# Editing an antibody Fv against a DUF779 domain-containing protein

A strand glutamate, met by arginines from the starting antibody, marked the site on this target, a DUF779 domain-containing protein from Actinomycetes. The site also held hydrophobic strand residues and a cysteine-rich loop.

Target: MTRSLPADVLDVLDTVLRRDNPVHRALRRQVPHLKICNRCACGCGTAFFELDTTAVERVASAGSRTVVAADAQLYTDEGECVGEVLVFTHDGYLSWLEVCSLSDEVEVTLSAARRWLQSNMDADN

Starting Fv: VH: EVQLVESGGGLVQPGGSLRLSCAASGFTFSDAFMNWVRQAPGKGLEWVGQIDHKFLGYTTHYAESVKGRFTISRDDSKNSLYLQMNSLKTEDTAVYYCARRQLGSRGLDYWGQGTTVTVSS VL: DIVMTQTPLSLSVTPGQPASISCKSSQSLLASGSYTYLNWVLQKPGQSPQRLIYEASKRASGVPDRFSGSGSGTDFTLKISRVEAEDVGVYYCMQDYDGYTFGQGTKLEIK

Predicted starting complex, target first:
Amino acid sequence: MTRSLPADVLDVLDTVLRRDNPVHRALRRQVPHLKICNRCACGCGTAFFELDTTAVERVASAGSRTVVAADAQLYTDEGECVGEVLVFTHDGYLSWLEVCSLSDEVEVTLSAARRWLQSNMDADN
Amino acid sequence: EVQLVESGGGLVQPGGSLRLSCAASGFTFSDAFMNWVRQAPGKGLEWVGQIDHKFLGYTTHYAESVKGRFTISRDDSKNSLYLQMNSLKTEDTAVYYCARRQLGSRGLDYWGQGTTVTVSS
Amino acid sequence: DIVMTQTPLSLSVTPGQPASISCKSSQSLLASGSYTYLNWVLQKPGQSPQRLIYEASKRASGVPDRFSGSGSGTDFTLKISRVEAEDVGVYYCMQDYDGYTFGQGTKLEIK
Repeated sequence: MTRSLPADVLDVLDTVLRRDNPVHRALRRQVPHLKICNRCACGCGTAFFELDTTAVERVASAGSRTVVAADAQLYTDEGECVGEVLVFTHDGYLSWLEVCSLSDEVEVTLSAARRWLQSNMDADN
Repeated sequence: EVQLVESGGGLVQPGGSLRLSCAASGFTFSDAFMNWVRQAPGKGLEWVGQIDHKFLGYTTHYAESVKGRFTISRDDSKNSLYLQMNSLKTEDTAVYYCARRQLGSRGLDYWGQGTTVTVSS
Repeated sequence: DIVMTQTPLSLSVTPGQPASISCKSSQSLLASGSYTYLNWVLQKPGQSPQRLIYEASKRASGVPDRFSGSGSGTDFTLKISRVEAEDVGVYYCMQDYDGYTFGQGTKLEIK
């Protein structure tokens, strides 16, 4: 059986792709078809995807070669912006999830991003 | 420590060919987008092209001024970037920089020291 | 190709005074959310270029807070609140939306 996505990747994708618009809805339909083909060697948790393009439709409005299709800034509980996550598409298909640090002092990983995104959602409610 | 060291520059006649190399160290080369940027004497910066990492299929992208004449390649096992320049013109005279875009960073976040190419009769 | 236009092309500033450089792109550089494909690069005399600002307003590591970037869409500004002698060089705006395109450069000199 093909393994499901790691929880850190899945939870971040679900959060960042949560908007009710045609692009995010189409990309969410691609998520069940994703497999991790590699991760960044640096330990940040950036993940590269592959998927069977015959199993799901491309997103037409993201038809440029490589596009940032969704993003979220990462705030600590104290409200400091320390990084971001970016969701890239290539030719209308989910291609990779990138974790970026904007801080020299706070370690920014996908695991940390997962926790901060969940905490920020809870605080907003 | 991150290093990008360009080599292979020199004097060449119009219509000739030259191959530039960029040796990389201090980072995970296979995870980076690699670029060539040039600067003609007394002029500004001009992007030449990019080669993607392996998970995007090593796809290459070129400025219109060099399409069909220049070929970018890389060898991840040697941490090396290459620029094959054919059908050289005098306007190709420049310092050629190797520049990276590392995952987790933005823009061209590290630049080499450059190698000089002179195209003249 | 996306065209990047800088003004002014040359700037002579008394130390301690502010400086401002404008950059205009031929098409919008705004992607989804807040992501903007605009960078500022500094080339000091006799040196290789170095990243200064990314995503229009975010300072690269080690860049003093007297440097600030602003703008969105097609119009961008780099400001230096108090110019110091070490700030001399050529400043380029650069888009990274589709390939890379640089402005013409703005040479900053100390008066």

All structures and binding outcomes came from computed models of the complex, and none was measured. Binder residues are marked HC (heavy chain) or LC (light chain), unmarked residues are the target's, and numbering is sequential along each chain. Each variant was compared with its parent, the best design up to then.

## CDR-H3 and the surrounding loops

The first variant combined HC G104K with LC S32D and Y35F, and predicted binding was reduced. The backbone of HC Gly104 had hydrogen-bonded to Glu98, whereas the lysine lay against Cys42 and Cys44. New backbone bonds from LC Asp32 to Arg19 and from LC Phe35 to Asp71 apparently did not compensate.

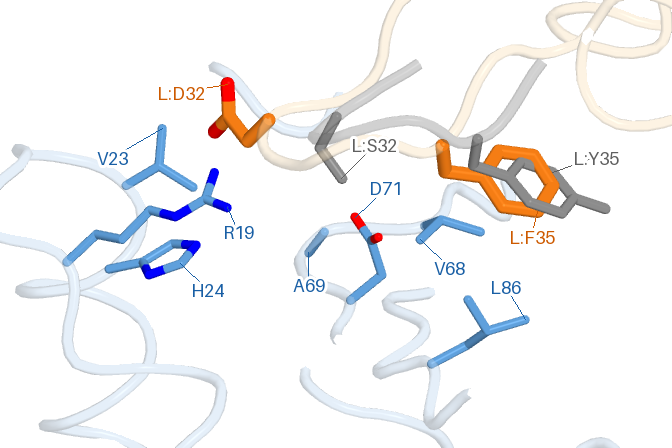
LC Y35F and S32D near Arg19, Val68, Asp71 and Leu86, with old side chains gray, new ones orange and target residues blue. Throughout, dashed lines are the polar contacts of just the one model drawn; the text counts only contacts that most of the models share.

With HC T28A, HC G104D and LC Y35A, the modelled interface deteriorated sharply. The Fv could no longer be placed reliably. An aspartate near Glu98 may have been repelled, and alanine lacked the ring that LC Tyr35 had laid on Val68 and Leu86, but neither effect was isolated.

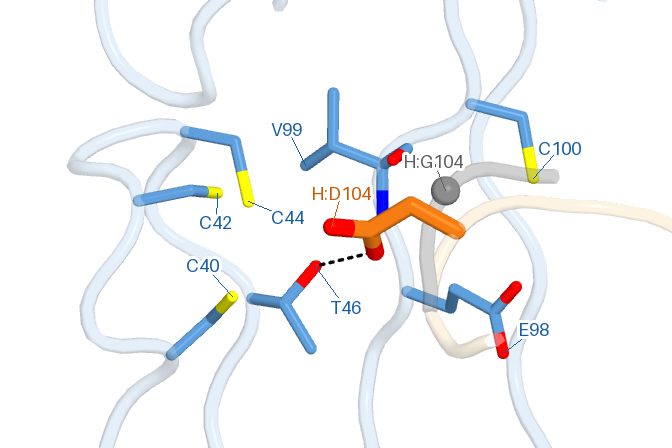
HC G104D near Cys42, Cys44 and Glu98.

HC D31H, HC L56I and LC K58T left predicted binding essentially unchanged, and the parent was retained. HC Ile56 covered Trp96 as leucine had, while HC His31 rested against Cys40 and Ala41 in place of a hydrogen bond. Salt bridges from LC Lys58 to Glu84 and HC Arg106 to Glu98 disappeared, perhaps offset by gains such as LC Asp1 pairing with Arg65.

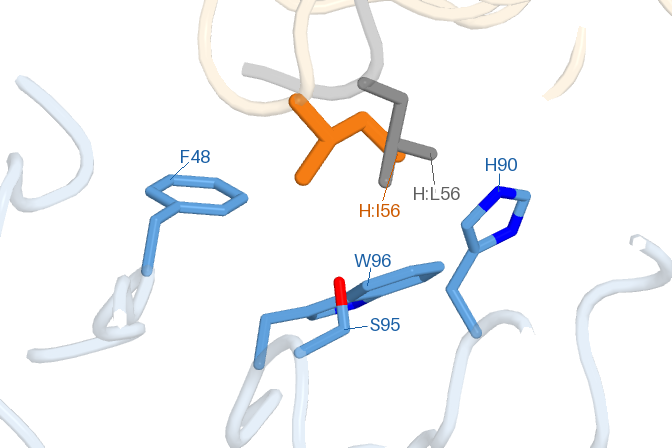
HC L56I beside Phe48 and Trp96.

HC G104Y, made alone, was strongly disfavored by the calculation. No dependable binding geometry emerged. Glycine, having no side chain, probably let CDR-H3 approach Glu98 closely or adopt a turn that other residues tolerate poorly.

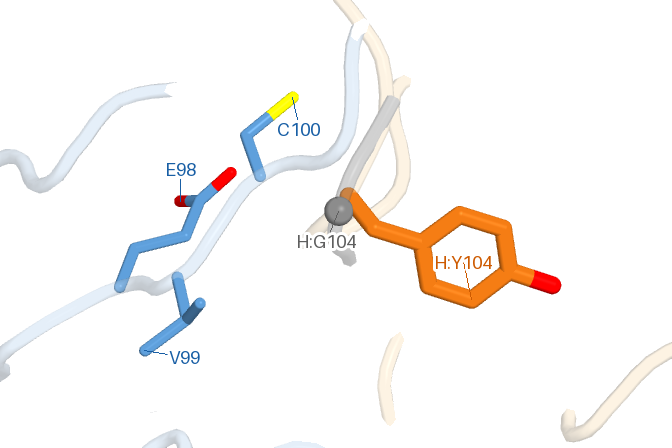
HC G104Y beside Glu98, Val99 and Cys100.

Next came HC G104L with LC Y37H and E55Y, and computed binding went down steeply. The complex was too uncertain for contacts to be read. Besides the glycine, the variant had given up LC Tyr37, which had touched Val68 and hydrogen-bonded to its backbone.

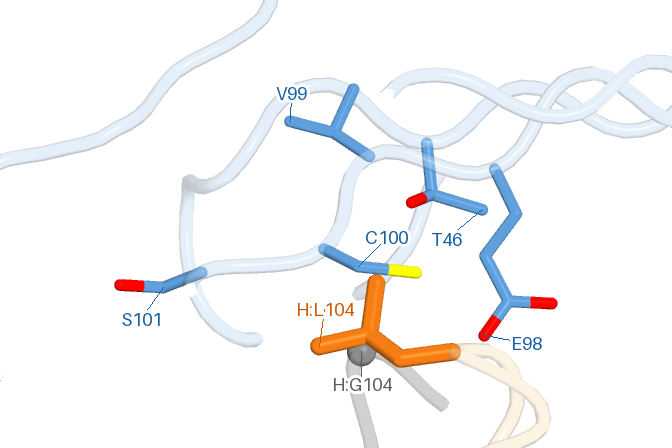
HC G104L, laid onto the parent's pose, near Glu98 and Ser101.

## CDR-H2 and the light-chain contacts

The modelled interface improved with HC F55Y plus LC Y54M and E55H, and this variant became the parent. HC Tyr55 kept the ring against Asn38 and Phe48, reached Cys40 and added a hydrogen bond to the Ala41 backbone, as its hydroxyl allows. LC His55 replaced a close approach of like charges with a hydrogen bond to Glu84, while LC Met54 let go of Leu102. No single edit could be credited.

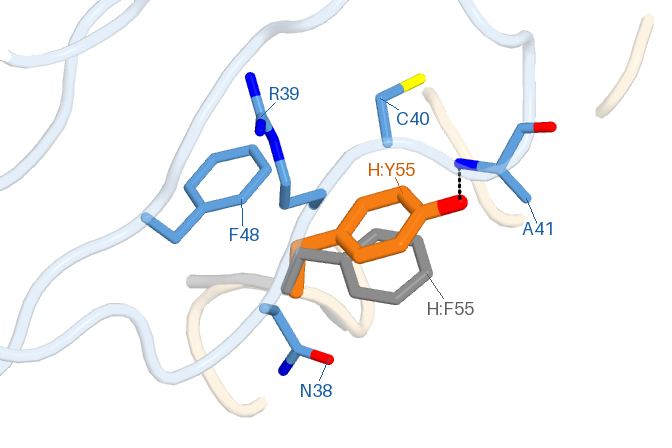
HC F55Y near Asn38, Ala41 and Phe48, with the old binder laid onto the new pose.

LC A31E, G33D and M54Y together reduced predicted binding. LC Asp33 formed a salt bridge with Arg19, but LC Glu31 and LC Tyr54 only grazed the target. Hydrogen bonds from LC Ser32 to His24 and LC Ser34 to Gln73 were lost, which may have outweighed the new pair.

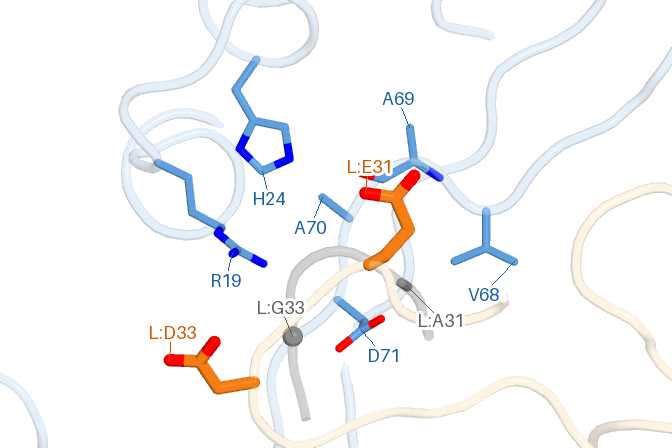
LC A31E and G33D near Arg19, His24 and Val68.

LC G33E, H55E and K58I were favored by the calculation and carried forward. Where glycine had offered little, LC Glu33 paired with Arg19 and hydrogen-bonded to His24 and the Asp71 backbone. LC Ile58 maintained the contact with Leu102. The gain came despite LC Glu33 lying near the charge of Asp71 and LC Glu55 returning beside Glu84, so the new CDR-L1 bonds plausibly outweighed those repulsions.

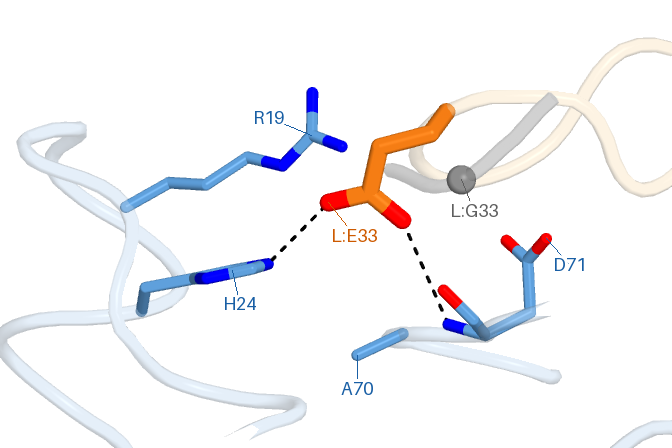
LC G33E among Arg19, His24 and Asp71.

When HC Y55F was combined with LC A31E and S32G, computed binding went down. HC Phe55 met Asn38 and Phe48 as tyrosine had, LC Glu31 leaned on Val67, and LC Gly32 remained as peripheral as the serine. These contacts did not explain the decline.

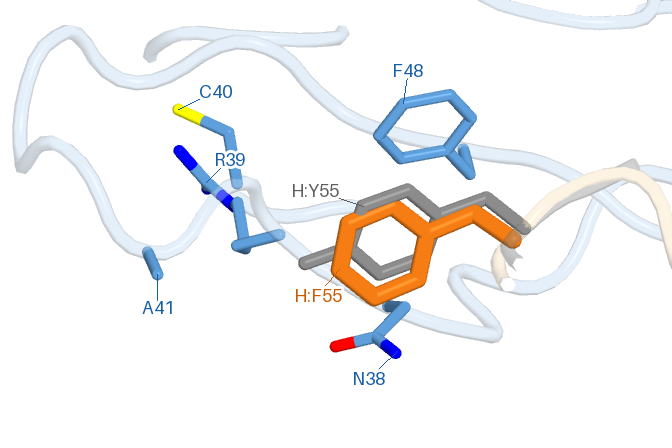
HC Y55F beside Asn38 and Phe48.

The single reversion LC M54Y was disfavored. Tyrosine made fuller contact with Leu102 than methionine had, yet hydrogen bonds from HC Asp31 to Ala41 and LC Glu33 to His24 vanished. The bulkier framework residue may have shifted how the whole Fv sat.

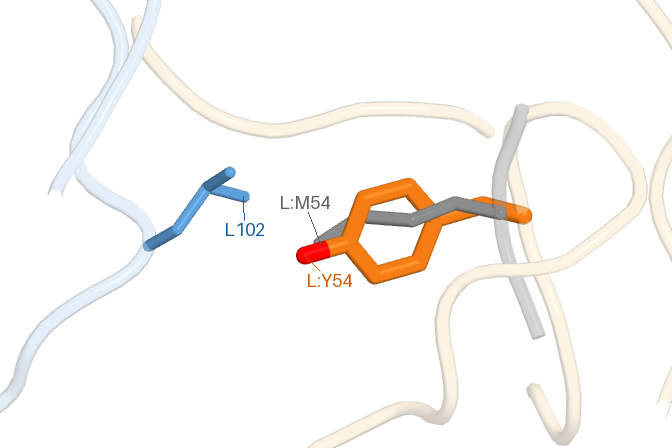
LC M54Y next to Leu102.

LC A31E on its own improved predicted binding and gave the next parent. Alanine had only brushed Val68, whereas glutamate lay along Val67 and formed a salt bridge with Arg65. HC Asp31 and HC Tyr55 also gained contacts with the cysteine-rich loop. The earlier variants containing this edit had lacked that bridge, suggesting that its value depended on the accompanying residues.

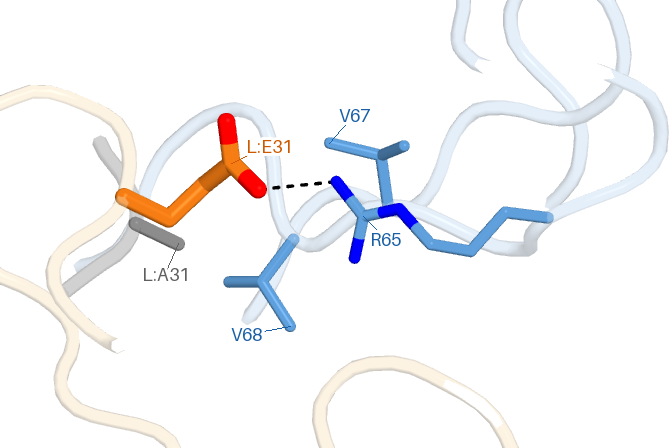
LC A31E beside Arg65, Val67 and Val68.

With LC E31Y, E33D and I58K, the modelled interface deteriorated. LC Tyr31 covered Val67 and Val68 but had no charge for Arg65. The shorter LC Asp33 still paired with Arg19 but sat near the like charge of Asp71. New salt bridges from LC Lys58 to Glu84 and LC Asp98 to Arg65 were evidently not enough.

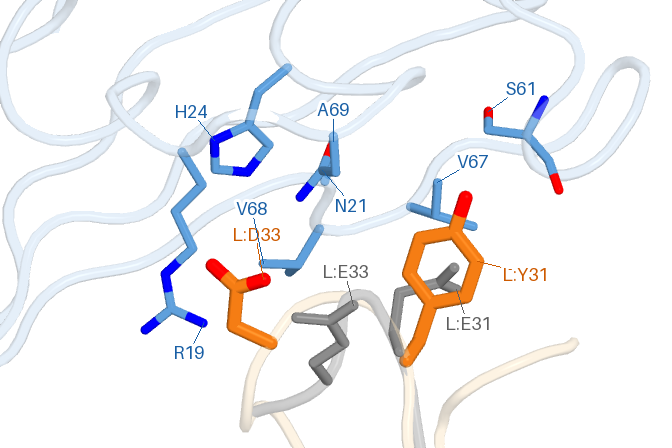
LC E31Y and E33D near Arg19, Val67 and Val68.

## The patch around Phe48

HC Y55R with LC E33I and S61D greatly reduced predicted binding. HC Arg55 found no stable partner where the ring had lain across Asn38, Cys40 and Phe48. LC Ile33 touched Arg19 without the salt bridge, and LC Asp61 lost the serine's hydrogen bond to Asp104, possibly through repulsion.

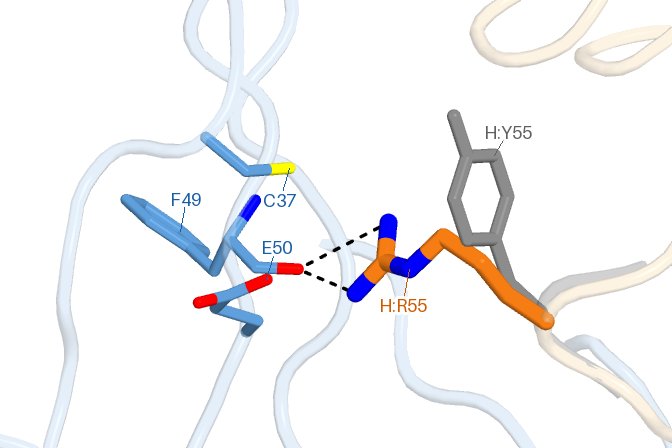
HC Y55R with Cys37, Phe49 and Glu50, the old binder laid onto the new pose.

The variant carrying HC Y55L, HC G104T and LC S32R was heavily disfavored. It yielded no trustworthy complex. In the parent, HC Gly104 had bonded through its backbone to Glu98 and Ser101, and LC Ser32 had linked Arg19, Val68 and Ala69. Losing the glycine might have sufficed, though removing the HC Tyr55 ring or placing arginine near Arg19 could have contributed.

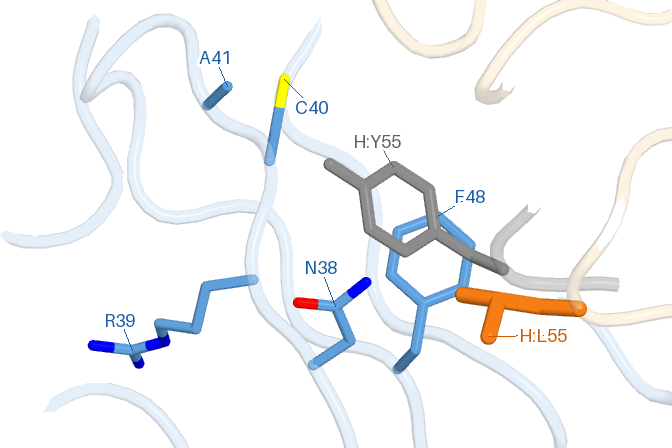
HC Y55L near Asn38, Cys40 and Phe48.

Computed binding went far down with HC Y55G, HC L103V and LC M54Y. HC Val103 still reached Thr46, Phe48 and Glu98, but HC Gly55 kept none of the tyrosine's contacts, and the bond from HC Gly104 to Ser101 broke. LC Tyr54, already disfavored alone, again pressed against Leu102. The missing HC ring probably added to that cost.

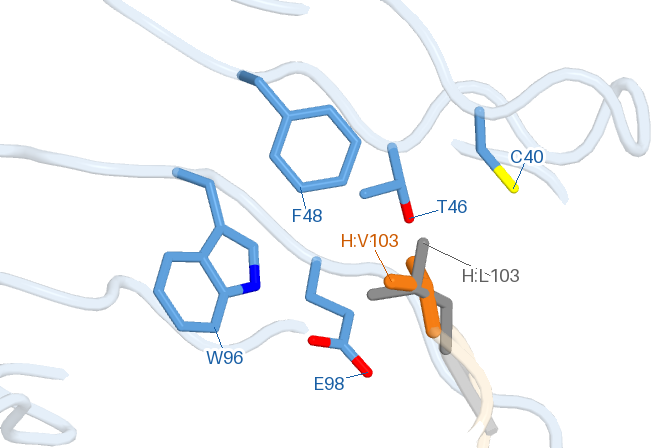
HC L103V among Thr46, Phe48 and Glu98.

## The whole interface

The best design was the variant made by LC A31E alone, whose predicted binding was greatly improved over the start, with a confidently modelled interface. In all, it carried HC F55Y and LC A31E, G33E, Y54M and K58I.

Final Fv: VH: EVQLVESGGGLVQPGGSLRLSCAASGFTFSDAFMNWVRQAPGKGLEWVGQIDHKYLGYTTHYAESVKGRFTISRDDSKNSLYLQMNSLKTEDTAVYYCARRQLGSRGLDYWGQGTTVTVSS VL: DIVMTQTPLSLSVTPGQPASISCKSSQSLLESESYTYLNWVLQKPGQSPQRLIMEASIRASGVPDRFSGSGSGTDFTLKISRVEAEDVGVYYCMQDYDGYTFGQGTKLEIK

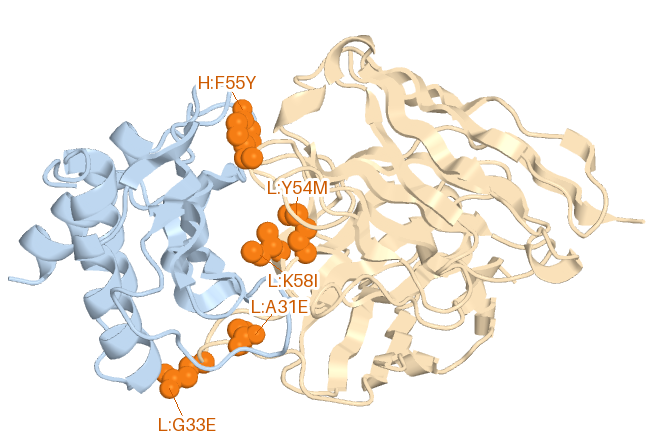
The final complex, with the target pale blue, the binder pale orange and side chains that differ from the start as orange spheres.

On the heavy chain, the predictions favored HC Gly104 with its backbone against Glu98 and Ser101, flanked by HC Arg101 and HC Arg106 to complement the glutamate. They also favored an aromatic ring at HC 55, with tyrosine bridging Phe48 and the cysteine-rich loop. Hydrophobic HC Phe33 and HC Leu56 covered Trp96, and HC Leu103 met Phe48.

On the light chain, they favored glutamates at LC 31 and LC 33, facing Arg65 and Arg19, with LC Ser32 between them and LC Tyr35 and LC Tyr37 retained over Val68. They argued against any tested replacement of HC Gly104, against losing the ring at HC 55, and against restoring tyrosine at LC 54. Extra salt bridges were no guarantee of better predicted binding when existing bonds were lost along the way.